A tryptophan on one of the helices was the lone aromatic residue in the helical part of the site on this target, a STAS domain-containing protein from unclassified Acidobacteriota. The binder was a 117-residue nanobody. All structures and outcomes described here were computed, and none was measured.

Target: MTNIGIKERRVEGVTILDADGQGRICLRFGASTVPLPKAVQSLLEEGQNHILLNLAGVTYIDADGLLELVSTWITLNENGGQIKVVHLTPKLRELMANTKVLTLFEVYENESQAVDSFGNCTFATAQ

Starting nanobody: QVQLQESGGGLVQPGGSLRLSCAASGFLSSYPLLRWYRQAPGEEREFVAFIVPSFGLTNYADSVKGRFTISRDNGKNTLYLQMNSLKPEDTAVYFCVASDSRNRNSWGQGTQVTVSS

Predicted starting complex, target first:
């Protein structure tokens, strides 16, 4: 049983978390293991409030992992952040839909569209 | 921080039912994530169920799905776990947990459930 690993990158003010692995989402950042809700809490504290979770490398998530996705969404939603998902595999989409966790997330098939969806031009150009 | 106290545990025969309550000393409605965990002797704490009240989102461990129901009252100050079709394997101390949006957890002290012939 392996844990899902996370690699962080930045694109146009969005923090992208590339997930890879199977099982629970008690996540590894470099050499350390940090649960996803704690990791996004730290990102929020650093001023990173637009989070894109890339699940292309994830084929299933167990019950603890689903709880961590929900906790992550709550942390961001309640503290001025947003989390969205890109590249949801068919099996994981079915799992998240059957558990209704999918209803929490906007899901995109294209990273560019997902990044643009955070409205990076809305307030800066509107007036 | 909310203080939590579980009640409703006891001894029950297999196939029976129990309803656990988790009373809060503060406003439970300020906690977006509410959970039940259980711990059998010599084992690690095990997830049982969660509810996200603002969305009515519930989820259960596979071992209890279809038999247990998590809910809260309209006053939003008591969390419940309805346990039906109880099995000896459900014997454990049951804990409620309230989590704030910064992942800080308030744990109750637990209530014992024993399922035995």
């Amino acid at each position: 049983m392996t844990n899902i690993g996370i690699k962080e990158r930045r694109v146009e003010g969005v923090t992208i978390l590339d997930a890879d692995g199977q099982g629970r989402i008690c996540l590894r950042f470099g050499a350390s293991t940090v649960p996803l809700p704690k990791a996004v809490q730290s990102l929020l504290e650093e001023g990173q409030n637009h989070i894109l979770l890339n699940l292309a490398g994830v084929t299933y998530i167990d019950a603890d992992g689903l709880l961590e996705l929900v906790s992550t969404w709550i942390t961001l939603n309640e503290n001025g952040g947003q989390i969205k998902v890109v590249h949801l595999t068919p099996k994981l989409r079915e799992l998240m839909a059957n558990t209704k966790v999918l209803t929490l997330f906007e899901v995109y098939e294209n990273e560019s569209q997902a990044v643009d969806s955070f409205g990076n031009c809305t307030f800066a150009t509107a007036q | 921080q909310v203080q939590l106290q579980e009640s409703g545990g006891g001894l029950v025969q297999p196939g029976g039912s129990l309803r656990l309550s988790c009373a809060a000393s503060g406003f439970l409605s300020s906690y977006p994530l509410l959970r039940w965990y259980r711990q059998a002797p010599g084992e690690e704490r095990e997830f049982v169920a969660f509810i996200v009240p603002s969305f009515g989102l519930t989820n259960y461990a596979d071992s209890v799905k279809g038999r247990f129901t998590i809910s809260r009252d309209n006053g939003k100050n008591t969390l419940y776990l309805q346990m039906n079709s109880l099995k000896p394997e459900d014997t454990a101390v049951y804990f409620c947990v309230a989590s704030d949006s910064r992942n800080r957890n308030s744990w109750g002290q637990g209530t014992q459930v024993t399922v035995s012939s």

Numbering ran sequentially along each chain, without an antibody scheme. Initially, the binder's CDR1, CDR2 and framework F47 covered a hydrophobic surface including target A63, L67, V70, W73, I74 and L104, while CDR3 hydrogen-bonded to target Q41, T75 and N79. Each variant was built on and compared with the template, the best design up to that point.

## Variant 1: R35S and F55K

The takeaway for R35S with F55K was that predicted binding improved. In CDR1, R35 had rested against target L67, whereas serine made no steady contact. In CDR2, K55 lay against target W73 and L104, as phenylalanine had. Lysine can lay its methylenes along an indole ring while keeping its charge solvated, which may have suited this spot, although neither swap was isolated. Both entered the template.

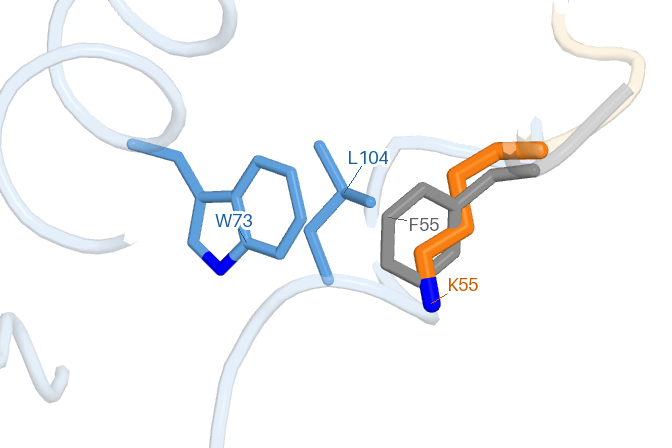
F55K beside target W73 and L104, with the old side chain gray, the new one orange and target residues blue. These views use one predicted model apiece and draw its polar contacts as dashes; the text counts only contacts that most of the models share.

## Variant 2: S35R and L57A

The bottom line on S35R with L57A was essentially unchanged predicted binding. R35 regained target L67, and A57 in CDR2 touched target V101 as well as K100. Binder F50 also reached target V101, binder N59 met target L66, and binder T58 formed a backbone-to-backbone hydrogen bond with target T99. These added contacts brought no evident net gain, and the template was retained.

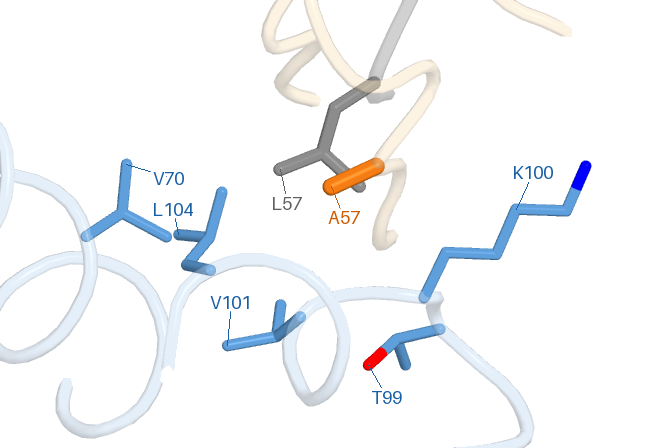
L57A with target T99, K100, V101 and L104.

## Variant 3: K55F and S101N

According to the prediction, the K55F/S101N variant bound less well than the template. F55 met the same target W73 and L104 as lysine. In CDR3, N101 preserved serine's contact with target E78 and its backbone hydrogen bond to target N79. The contacts therefore did not explain the decline, and neither swap was kept.

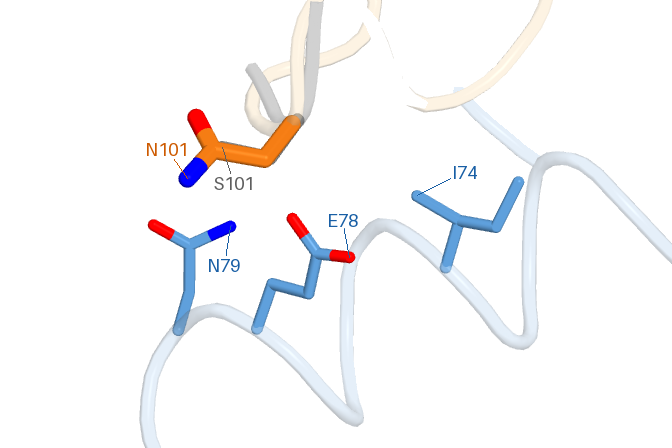
S101N with target I74, E78 and N79.

## Variant 4: V52P and L57F

The V52P/L57F variant showed much poorer predicted binding and could not be placed reliably on the target. In the template, V52 had grazed target V70 and I74, and L57 had leaned on target K100. Proline may have distorted CDR2, or phenylalanine may have been too bulky. Both were discarded.

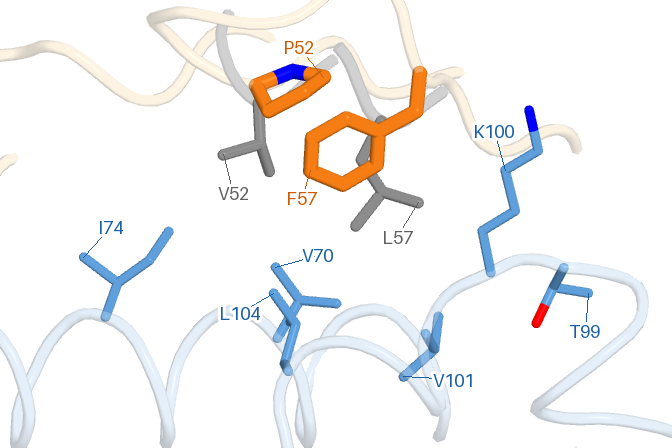
L57F and V52P laid onto the earlier design's pose, near target V70, I74, K100 and V101.

## Variant 5: L33V and F50M

For L33V with F50M, the takeaway was that predicted binding deteriorated sharply, with no dependable pose. L33 in CDR1 and F50 in CDR2 had both contacted target L67, and F50 also covered target V70. A shorter branch and a flexible chain in place of a ring plausibly filled this hydrophobic patch less well. The template stood.

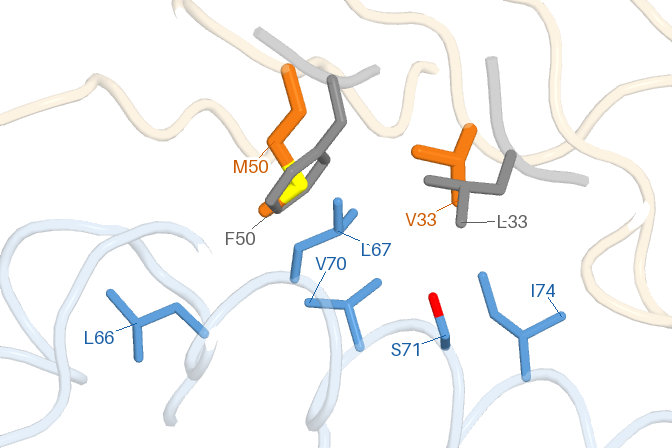
F50M and L33V with target L66, L67, V70 and I74.

## Variant 6: L57A and N59V

For L57A with N59V, the bottom line was improved predicted binding. A57 again touched target K100 and V101, and the backbone bond between binder T58 and target T99 reappeared. Its appearance in both L57A variants suggested that a small side chain let the backbones approach.

In CDR2, N59 had contacted only target T99, whereas valine also engaged target A63 and L66, nonpolar neighbours better matched to it than to an amide. Binder F50 gained target L66 too. Both swaps were carried forward.

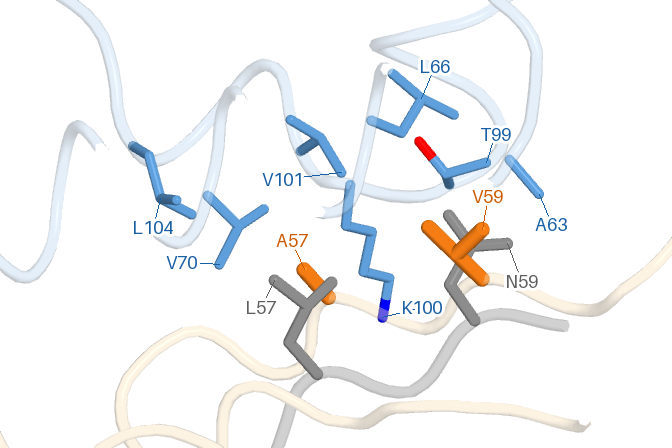
L57A and N59V with target A63, L66, T99, K100 and V101.

## Variant 7: F50S and V52I

The F50S/V52I variant was predicted to bind far more weakly than the template. F50 had spanned target L66, L67 and V70, but serine only brushed L67. I52 kept valine's contact with target V70 and added target L104, while binder L33 lost target L67 and binder V59 lost target T99. Replacing a large hydrophobe with a small polar group seemed the likelier cause. Neither swap was adopted.

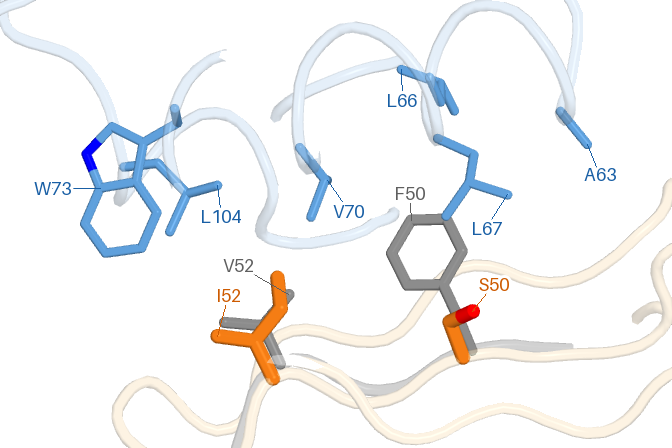
F50S and V52I with target L66, L67, V70 and L104.

## Variant 8: S29D and K55L

The S29D/K55L variant showed poorer computed binding. Position 29 in CDR1 made no steady contact as either residue. L55 retained target L104 but lost W73, perhaps because leucine lacked lysine's reach. Binder A57 also lost target V101, and the backbone bond from binder T58 to target T99 disappeared. The template was unchanged.

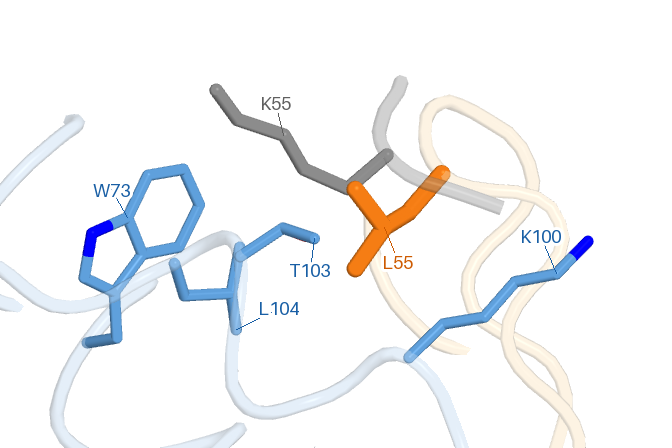
K55L with target W73, K100, T103 and L104.

## Variant 9: S35R and S101G

The takeaway for S35R with S101G was that modelled binding improved. Arginine restored the contact with target L67 that serine lacked. G101 gave up serine's contact with target E78 but made a backbone hydrogen bond to target N79, which this template had lacked. Glycine's flexibility may have eased that bond, although the credit could not be divided between the swaps. Both joined the template.

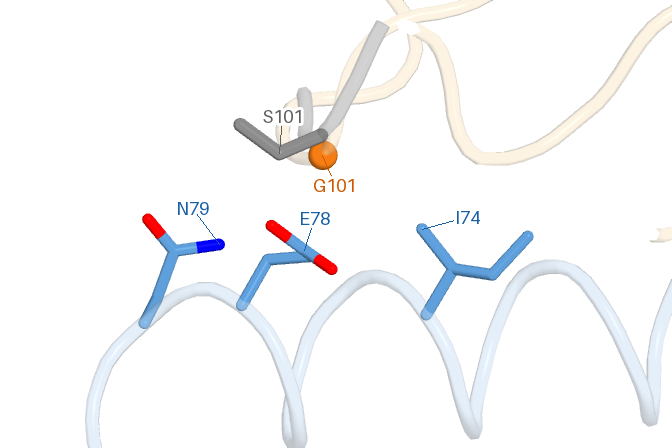
S101G with target I74, E78 and N79.

## Variant 10: K55M and A57Y

The bottom line on K55M with A57Y was far poorer predicted binding, and the binder's placement became uncertain. K55 had lain along target W73 and L104, and A57 against target K100 and V101. As in variant 4, an aromatic ring at position 57 may have crowded this part of the target, though methionine could also have contributed. Both swaps were dropped.

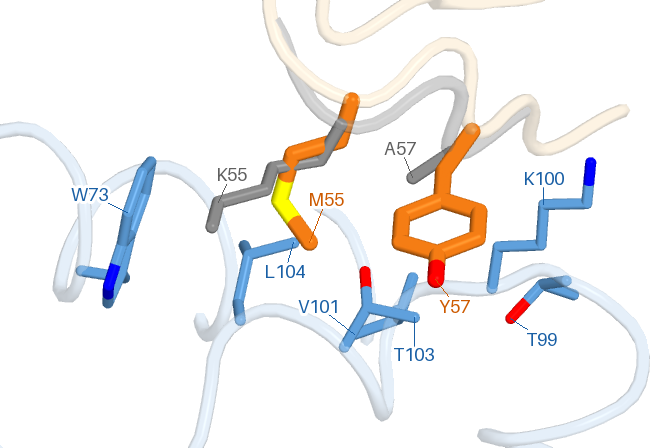
A57Y and K55M laid onto the earlier design's pose, near target W73, K100, V101 and L104.

## Variant 11: S54I and G101Y

In the prediction, the S54I/G101Y variant bound worse than the template. S54 in CDR2 had skimmed target W73, whereas isoleucine made no steady contact, and binder K55 lost W73 as well. Y101 leaned on target E78 but lacked glycine's backbone bond to target N79. Either loss could have mattered, and neither swap was retained.

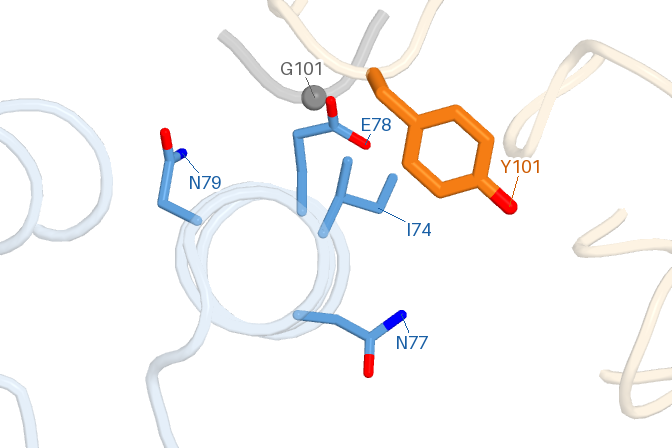
G101Y with target I74, N77, E78 and N79.

## Variant 12: F50L and T58Q

The F50L/T58Q variant showed about the same predicted binding. L50 held target L67 but lost L66 and V70. Q58 kept the bond to target T99, as expected of a main-chain interaction. Binder F47 gained target L67 while binder L33 lost it, and binder V59 lost target T99. Leucine's bulk, perhaps helped by F47, appeared sufficient, but the template stayed as it was.

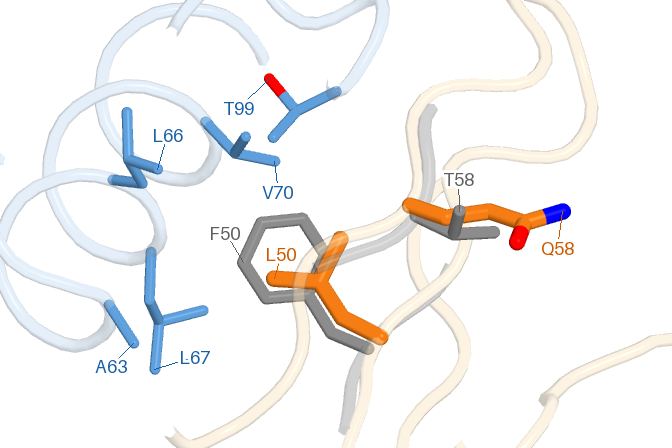
F50L and T58Q with target L66, L67, V70 and T99.

## Variant 13: L33F and N103R

For L33F with N103R, the takeaway was a steep fall in predicted binding, without a trustworthy pose. L33 had nestled against target L67 and I74, and N103 in CDR3 had hydrogen-bonded to target T75. Both replacements were larger and may have disrupted a close fit. Neither was carried forward.

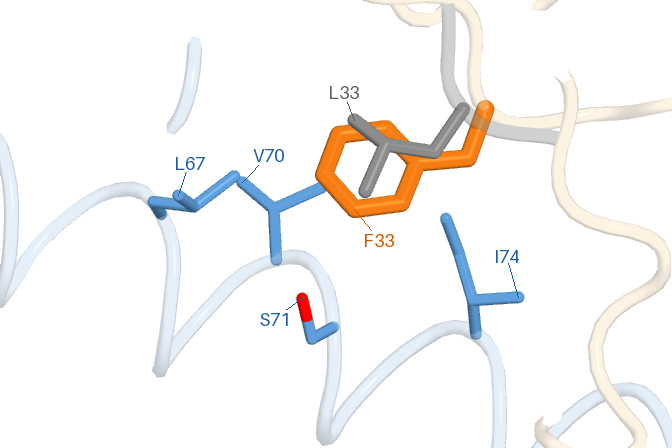
L33F with target L67, V70, S71 and I74.

## Variant 14: L33G and T58V

For L33G with T58V, the bottom line was much weaker predicted binding. G33 lost target L67 and scarcely reached I74. Binder F50 lost target L66 and binder V59 lost target T99, although binder F47 gained target L67. Because V58 preserved the backbone bond to target T99, the missing leucine side chain was the more probable cause. Both swaps were discarded.

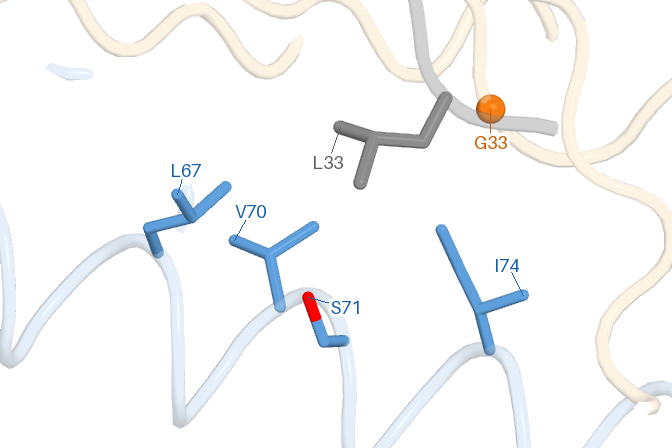
L33G with target L67, V70, S71 and I74.

## Variant 15: F50I and V59F

The F50I/V59F variant was predicted to bind far worse than the template. I50 touched only target L67. F59 lost target A63, kept L66 and T99, and spread onto L67, V70 and V101. Binder L33 lost target L67, and binder A57 lost target V101. The larger ring may have displaced its neighbours, or β-branched isoleucine may have fitted poorly where leucine had been tolerated. The template was retained.

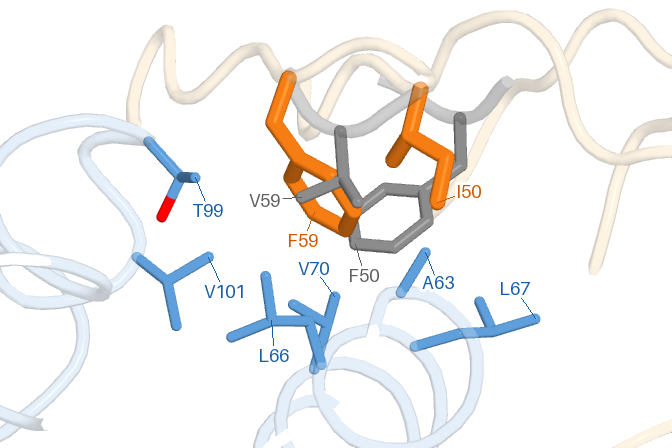
V59F and F50I with target A63, L66, L67, V70, T99 and V101.

## What the predictions favored

The best design was variant 9, which differed from the start by F55K, L57A, N59V and S101G, with R35 restored. Its interface was modelled confidently, and it was predicted to bind far better than the starting nanobody.

Final nanobody: QVQLQESGGGLVQPGGSLRLSCAASGFLSSYPLLRWYRQAPGEEREFVAFIVPSKGATVYADSVKGRFTISRDNGKNTLYLQMNSLKPEDTAVYFCVASDGRNRNSWGQGTQVTVSS

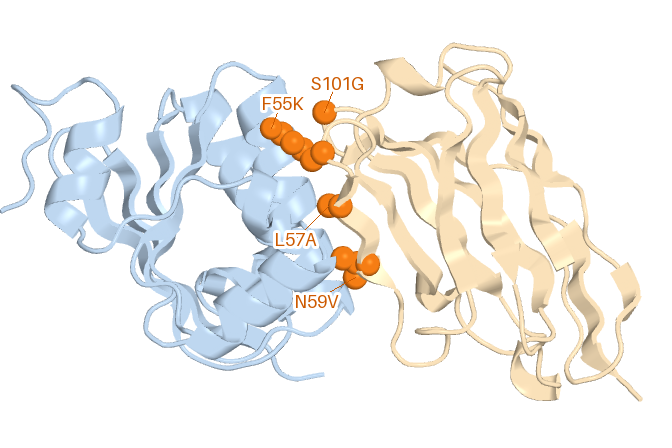
The final complex, with the target pale blue, the binder pale orange and side chains differing from the start shown as orange spheres.

Because swaps came in pairs, preferences at single positions remained inferences. Against the hydrophobic patch of target L66, L67, V70 and I74, the predictions favored leucine at binder position 33 and phenylalanine, or possibly leucine, at 50. Nearby, they favored a compact valine at binder 59, facing target A63, L66 and T99, and lysine at binder 55, along target W73 and L104. Alanine at binder 57 accompanied the backbone bond from binder 58 to target T99, which survived different side chains at 58. In CDR3, glycine at 101 and asparagine at 103 supplied hydrogen bonds to target N79 and T75.

The predictions disfavored variants with aromatic rings at binder 33, 57, 59 or 101, smaller residues at 33, serine, methionine or isoleucine at 50, proline at 52, or a hydrophobic replacement for K55. Overall, they favored hydrophobes sized to fit the helical patch, with small residues where the binder's backbone approached the target.